Target, archaeal translation initiation factor 1A: MEQGPRRTENQGGPLSNVQANPDEYIRVKLPNKKKREIFGVVDQALGGGHLKIFCEDGKMRLGRIRGKLKKRMWMREGDLVIVCPWDFQDDKCDVLYRYTHIQSQNMARRNLVPKHLESLLM

Starting minibinder: SGEDEDEREERKVRRILRQVEEALRRRKRRIRKNNNAELYKRFKRIAKKLKRLQKRLEESSGEDRPYLIRKLRRLLIKIFQLIFKLKEKAS

Predicted starting complex, target first:
């Protein structure tokens, strides 16, 4: 019986693997090193679209919230973010992305968050 | 309810306190061996502040837990900044 012809994994081919949720395989967003993006953790919301962010390179930067991230009430102390430091003013950065609490916990479990930043997550 | 939030805040402050204690303990020997008086003074100042926050945690009610959480997180950041400076000197 095992000598039989090879079988596709399912009855009609299109059902068994296609029914798997592709969302389970979507990779989380990571900083793009080629664009000088790095991780950061929000230390303090300062108001006016500004945050103090402790970055993975050990520097504290003033971050500006840009674009569709203007909903400042959703950024809190301990949020994991992606930032891009400014070229000519290295003590400042743009905030490009913020992780949900669940996302940051999952990333920490997968060892994708630098350990010193992981300690500051809330 | 407010009681659930108070319990959550208490767990957060004690978790962060433990992380600060561990970070400081793990670096104490390295800072002494570095023989850098300025870095050692910074380490001592951090340790003093930690003891003061520990005492306040023991003596105070839960109303100051958000304040303590903020102070402890700032202290942990200072410890990590000190660690980055130690790495620069080693290069």
């Amino acid at each position: 019986m095992e000598q039989g012809p090879r079988r596709t994994e399912n009855q009609g081919g299109p059902l068994s693997n296609v029914q798997a949720n592709p969302d389970e395989y979507i990779r989380v967003k990571l900083p793009n090193k080629k664009k000088r993006e790095i991780f950061g953790v929000v230390d303090q919301a300062l108001g006016g679209g500004h945050l103090k962010i402790f970055c993975e390179d050990g520097k504290m930067r003033l971050g500006r919230i840009r674009g569709k991230l203007k909903k400042r009430m959703w950024m809190r102390e301990g949020d994991l973010v992606i930032v891009c430091p400014w070229d000519f003013q290295d003590d400042k950065c743009d905030v490009l992305y913020r992780y949900t609490h669940i996302q940051s916990q999952n990333m920490a479990r997968r060892n994708l968050v630098p350990k010193h930043l992981e300690s500051l997550l809330m | 309810s407010g009681e659930d939030e108070d319990e959550r805040e208490e767990r957060k402050v004690r978790r962060i306190l433990r992380q600060v204690e561990e970070a400081l303990r793990r670096r104490k020997r390295r800072i002494r061996k570095n023989n850098n008086a300025e870095l050692y003074k910074r380490f001592k100042r951090i340790a003093k502040k930690l003891k003061r926050l520990q005492k306040r945690l023991e003596e105070s009610s839960g109303e100051d837990r958000p304040y303590l959480i903020r102070k402890l997180r700032r202290l942990l950041i200072k410890i990590f900044q000190l660690i980055f400076k130690l790495k620069e000197k080693a290069s």

The site combined the target's strand residues V42, D43, F54 and M60, nearby D57, G58 and E77, and its C-terminal stretch, K115 to M122. Binder helix 3 made most of the starting contacts, with I77, F80 and F84 lying across the site and R70 and R74 pairing with target acids. All structures and outcomes here were computed, with a model's rating of the interface standing in for an assay. Each variant was built from and compared with the template, the best design up to that point.

Variant 1 combined K12->N, R15->Y, L76->K and F80->L. The first two positions had no steady contact, L76 touched target S119 and L120, and F80 touched target F54, H116 and S119. The variant ranked better and became the template. N12 hydrogen-bonded to the target backbone at S119 and L121, and K76 at S119. Y15 lay against target K115, H116 and S119, and L80 against F54, H116 and L120. Recruiting helix 1 to hold the target's tail probably helped, though no substitution was isolated.

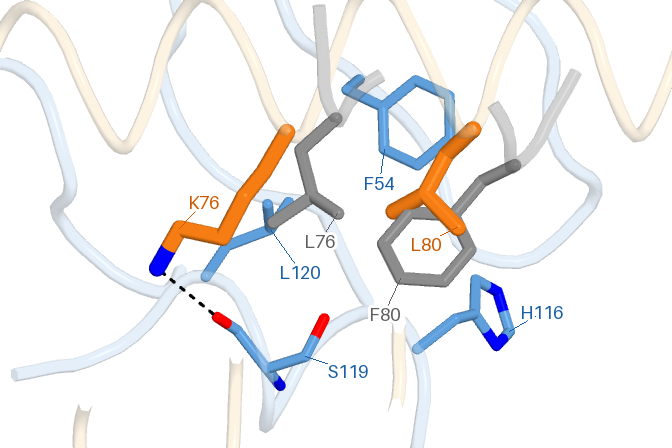
F80->L and L76->K near target F54, H116, S119 and L120, with old side chains gray, new ones orange and target residues blue. Each close-up shows one of several predicted models, with close polar atoms joined by dashes; the text goes by what most predictions agree on, which may be fewer bonds.

Variant 2 carried Y15->A, I16->T and F84->L. Y15 and I16 both met target S119, while F84 covered target F54, D57, G58 and H116. The calculation strongly disfavored it. A15 and T16 made no steady contact and L84 reached only target H116, suggesting that the smaller side chains left too much surface uncovered.

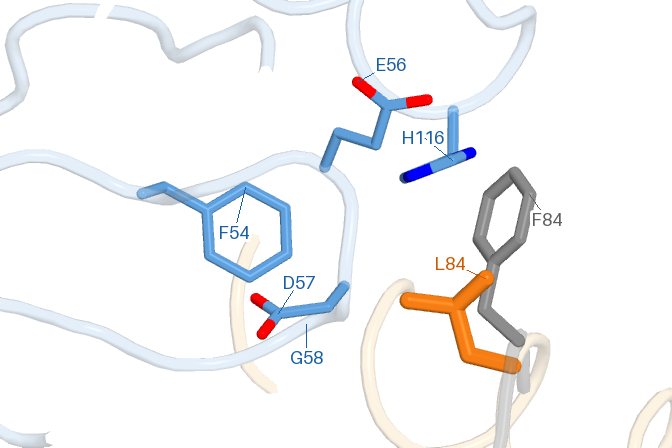
F84->L near target F54, D57, G58 and H116, with the old binder laid onto the new pose.

Variant 3 introduced N34->G in a loop and A47->S in helix 2, both without steady target contact. It was predicted to bind better and became the template. Neither new residue engaged the target, so contacts did not explain the gain.

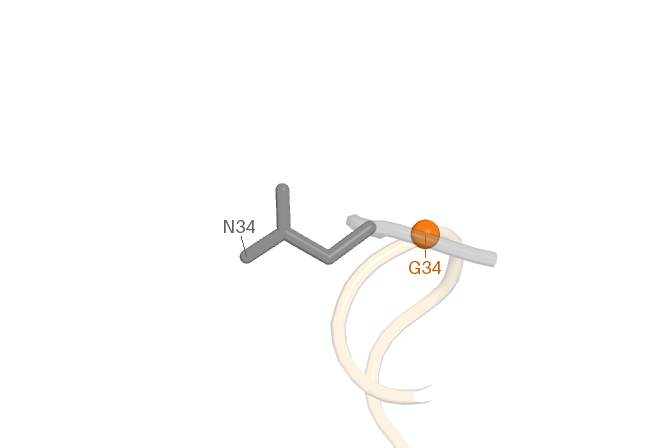
N34->G, with no target residue close enough to draw.

Variant 4 made N12->T, I77->F, L80->V and F84->K. N12 bonded to the tail's backbone, and the other three surrounded target F54. It ranked far worse, and the model could not place it confidently. Reshaping the hydrophobic core while adding a charge may have spoiled the fit.

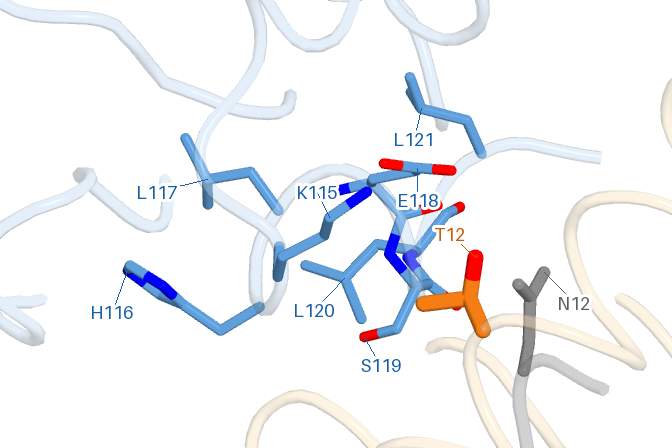
N12->T near target S119, L120 and L121, with the variant laid onto the earlier design's pose.

Variant 5 tried E5->D, Y15->E, R73->S and F84->M. E5 touched target M122, R73 formed a salt bridge with target E77, and the aromatics flanked target H116. It was far inferior by the score, with no reliable binding arrangement. Losing both rings and a charge pair was a plausible cause.

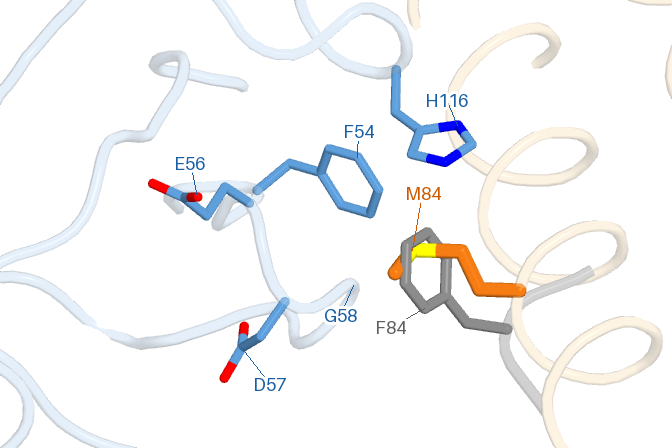
F84->M near target F54, D57, G58 and H116.

Variant 6 contained L57->F, R74->D and F84->M. L57 grazed target M122, R74 paired with target D43 and E77, and F84 capped target F54. Predicted binding was much worse. F57 made no steady contact, M84 missed target F54, and D74 sat near the like-charged target D43. Binder R70 and R73 gained salt bridges to that aspartate, apparently without compensating.

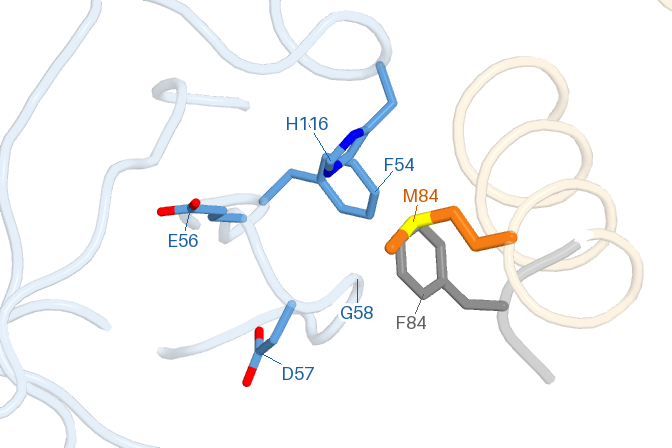
F84->M beside target F54, E56, D57, G58 and H116.

In variant 7, Y15->R, I16->V and I77->L replaced two contacts with target S119 and one spanning target D43, F54 and L120. The result ranked far worse. R15 gained a salt bridge to target E118, and L77 kept its partners and added target M60. However, V16 only brushed target S119 and the tyrosine's contacts were gone, so a looser hold on the tail seemed likely.

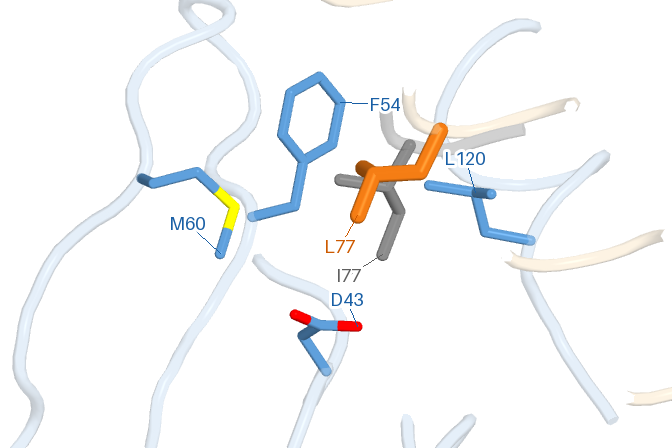
I77->L among target D43, F54, M60 and L120.

Variant 8 paired R8->A with L80->Y. R8 touched target M122 and bonded to its backbone, while L80 sat among target F54, H116 and L120. The calculation disfavored the pair. A8 lost contact, Y80 missed target L120, and binder N12 lost both backbone bonds. The bulkier ring may have displaced the tail.

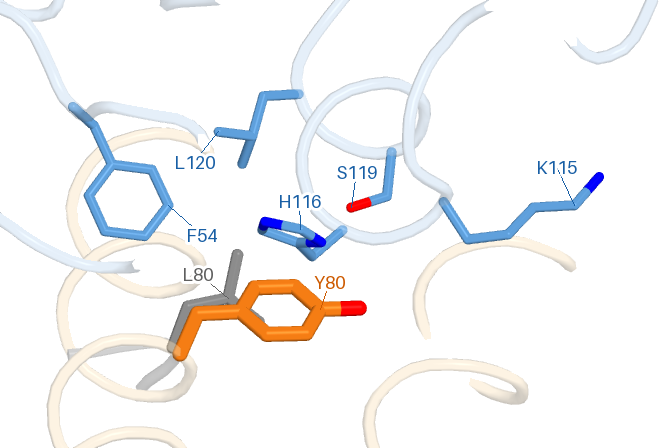
L80->Y near target F54, H116, S119 and L120.

Variant 9 brought together Y15->K, R73->K, L80->V and F84->I. R73 paired with target E77, and the other three met target H116. It was expected to hurt binding greatly, and its placement was uncertain. Keeping the charge at 73 and hydrophobicity at 80 and 84 was insufficient in this combination, perhaps because shape mattered too.

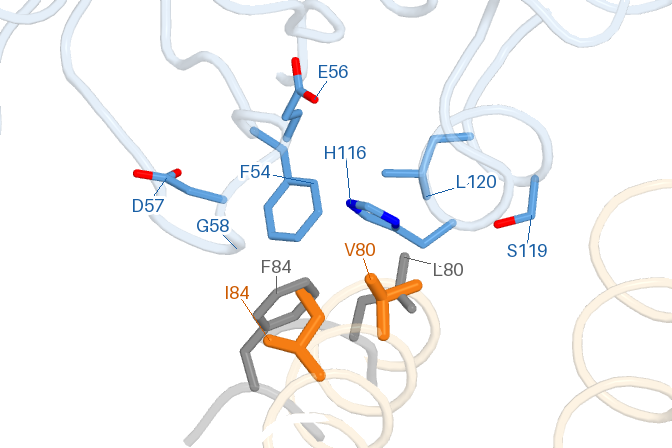
F84->I and L80->V near target F54, G58, H116 and L120.

Variant 10 comprised R8->K, R74->Y, L80->F and F84->Y, at positions contacting target M122, the D43/E77 pair and F54. By the score it was far inferior. The pose shifted, K8 and Y74 had no steady partners, and F80 missed target L120. Y84 hydrogen-bonded to target K59 but left F54. That bond probably could not offset the lost salt bridges and packing.

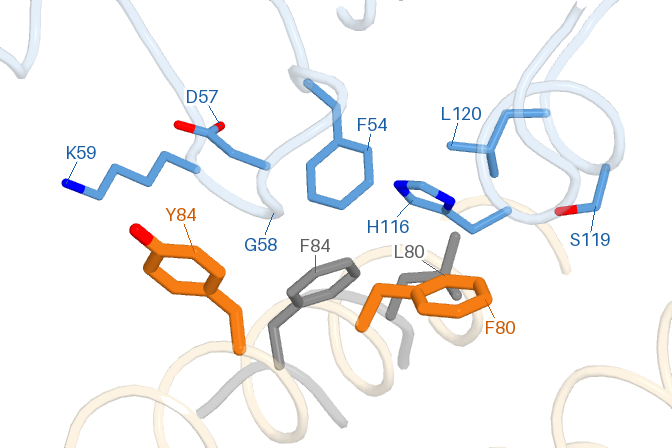
F84->Y and L80->F near target F54, K59, H116 and L120.

Variant 11 used R8->V, E9->I and R32->K. R8 and E9 touched target M122, whereas R32 had no steady partner. The ranking was essentially unchanged, and the template stayed. I9 rested on target M122, which V8 only skimmed. Binder K76 gained a backbone bond there while N12 lost both of its own, possibly an even trade.

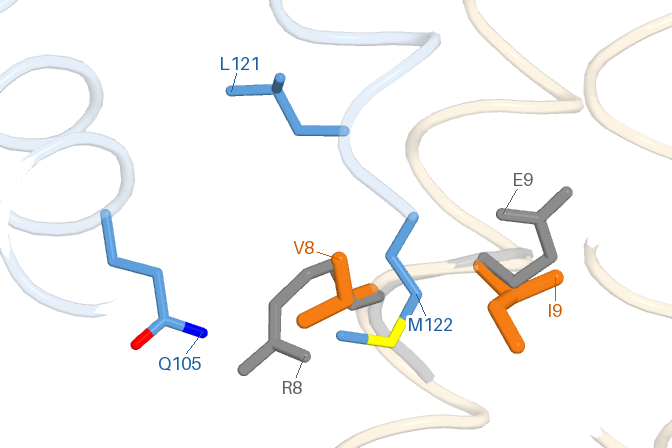
R8->V and E9->I near target L121 and M122.

Variant 12 made R8->T, at the contact with target M122, plus R26->E and K85->E, at positions without steady contact. The calculation favored it, and it became the template. T8 still touched target M122 without the arginine's hydrogen bond, and neither glutamate engaged the target. The reduced positive charge may have suited this lysine- and arginine-rich target, but contacts offered no explanation.

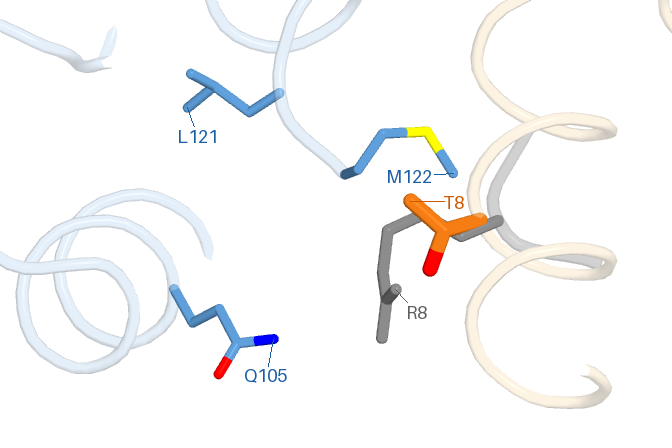
R8->T near target Q105, L121 and M122.

Variant 13 carried E9->Q, L80->F, F84->Q and E88->M. E9 touched target M122, L80 and F84 shared target F54 and H116, and E88 had no steady partner. It ranked far worse. F80 kept the leucine's partners and M88 added none, while Q9 and Q84 merely grazed target L121 and D57, respectively. Losing the ring at 84 was a likely contributor.

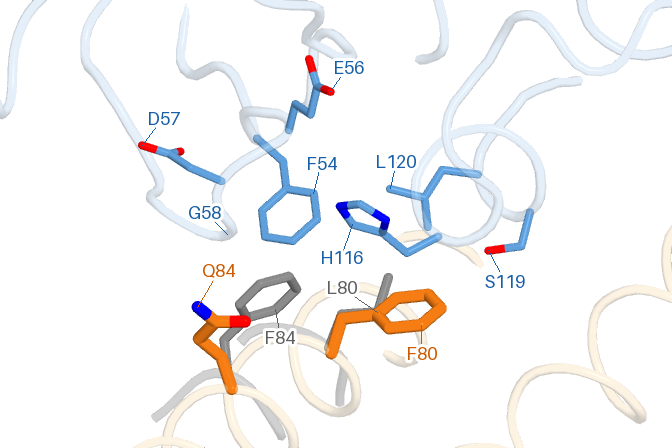
L80->F and F84->Q near target F54, D57, H116 and L120.

Variant 14 joined E9->I, beside target M122, with L17->I, which had no steady contact. It was predicted to bind worse. I9 kept its contact and binder K76 bonded to target M122, but binder N12 and Y15 lost backbone bonds to target L121 and H116. The tail may have settled less favorably.

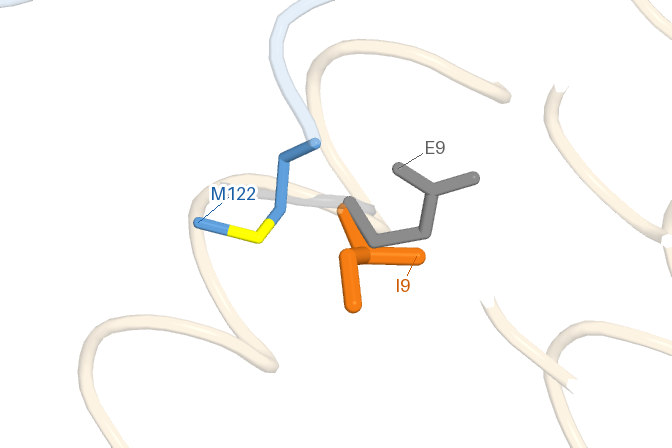
E9->I beside target M122.

Variant 15 introduced E9->R, R73->E and R74->L. E9 touched target M122, and the arginines paired with target E77 and, for R74, D43. The calculation heavily disfavored it and found no dependable pose. Removing both cations and facing the acidic patch with glutamate probably turned attraction into repulsion.

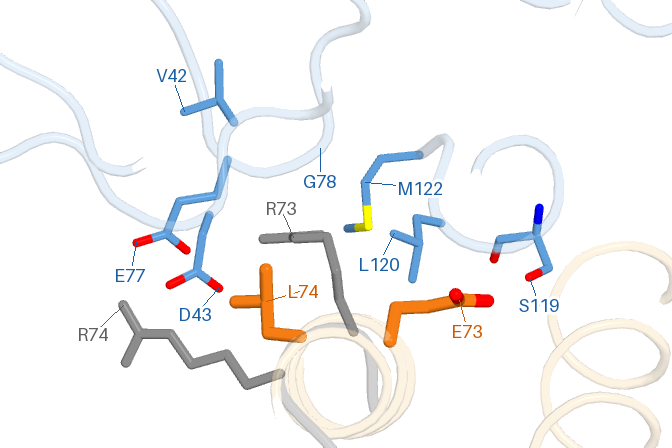
R73->E and R74->L near target D43, E77 and G78.

Variant 16 combined E9->I, at the target M122 contact, with E22->R, which had no steady partner. This was expected to hurt binding. I9 still met target M122, but binder N12 lost both backbone bonds and binder R73 its salt bridge, which may account for the drop.

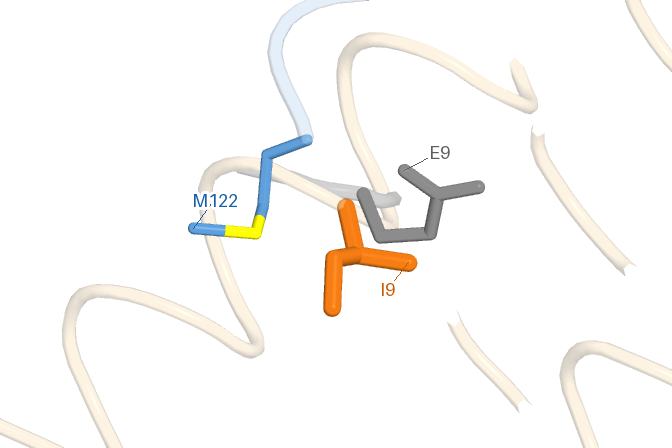
E9->I next to target M122.

Variant 17 tried N12->Q, R73->N, R74->H and L80->Q, at residues holding the tail's backbone, the acidic patch and target F54. It was far inferior by the score. Q12 lost contact, N73 only brushed target M122, and H74 hydrogen-bonded to target D43. Q80 kept the leucine's partners but put an amide against hydrophobic side chains. These neutral polar groups were probably poor replacements for salt bridges and nonpolar packing.

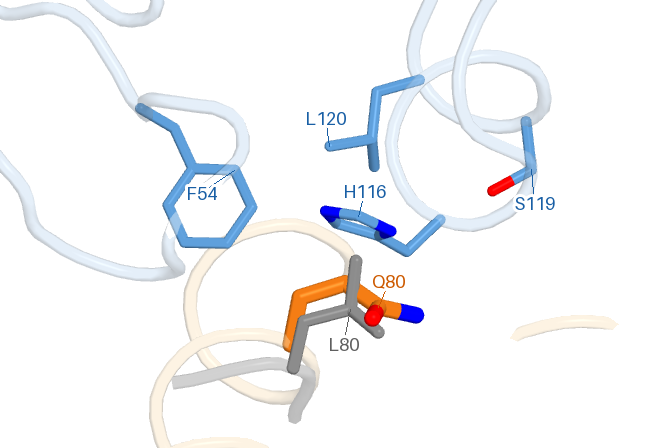
L80->Q among target F54, H116, S119 and L120.

Variant 18 made R42->E and L72->V, at positions with no steady target contact. It ranked far worse. The new residues also stayed clear, and only binder Y15's bond to target H116 disappeared. So small a change in contacts left the loss unexplained.

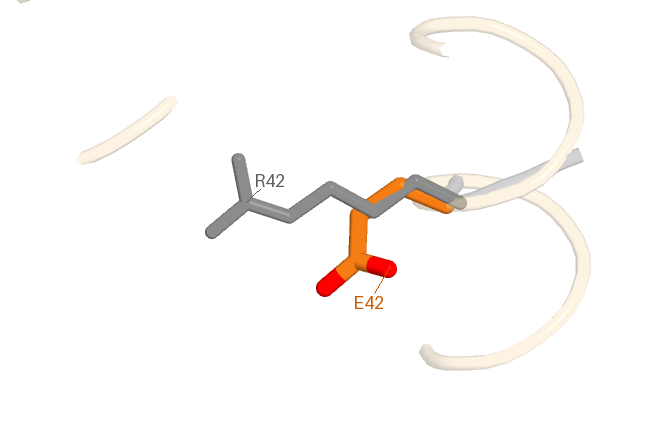
R42->E, with no target residue near enough to show.

Variant 19 contained E9->I, I31->G and Q81->M. E9 touched target M122, I31 had no steady partner, and Q81 touched target F54. The calculation was indifferent, and the template stayed. M81 added target M60 and binder K76 bonded to target M122, while N12 and Y15 lost their backbone bonds. Gains and losses may have cancelled.

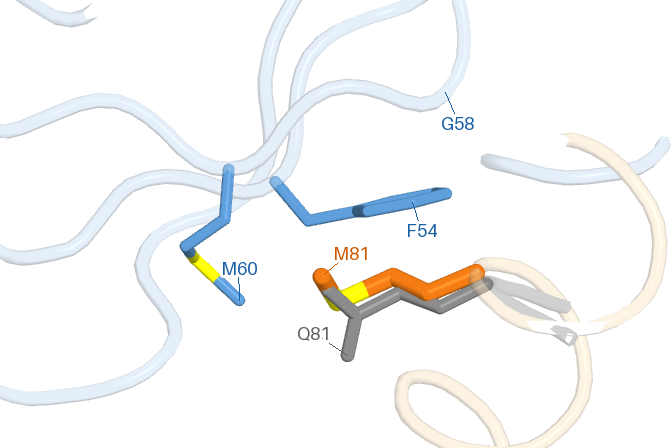
Q81->M near target F54, G58 and M60.

The best design was variant 12, which also carried the substitutions of variants 1 and 3. It ranked far better than the start and had a confidently predicted interface.

Final sequence: SGEDEDETEERNVRYILRQVEEALRERKRRIRKGNNAELYKRFKRISKKLKRLQKRLEESSGEDRPYLIRKLRRLKIKILQLIFELKEKAS

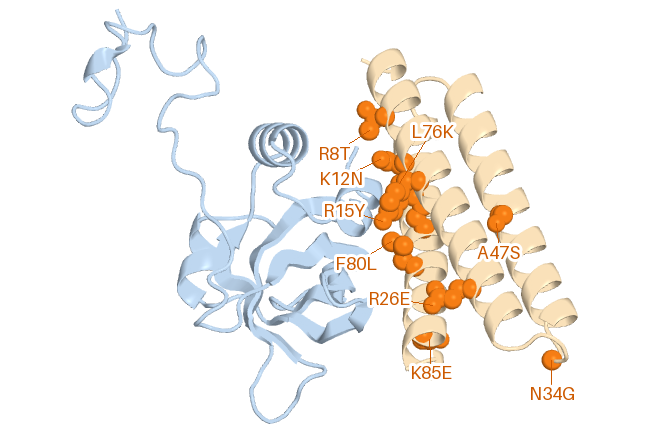
The final complex, with the target pale blue, the binder pale orange and side chains differing from the start as orange spheres.

The predictions favored three features, each inferred from grouped substitutions. The first was hydrophobic cover over target F54, H116 and L120, from binder I77, a medium-sized leucine at 80 and a phenyl ring at 84. The second was positive charge facing target D43 and E77, from binder R73 and R74. The third was a hold on the target's tail, with binder N12 and K76 bonding to its backbone and Y15 and I16 lying against it. Binder position 8 did not need arginine, and isoleucine at 9 never came with a gain. The calculations argued against acids or neutral residues at 73 and 74, against replacing Y15 or F84, and against assuming that positions outside the interface were free to change.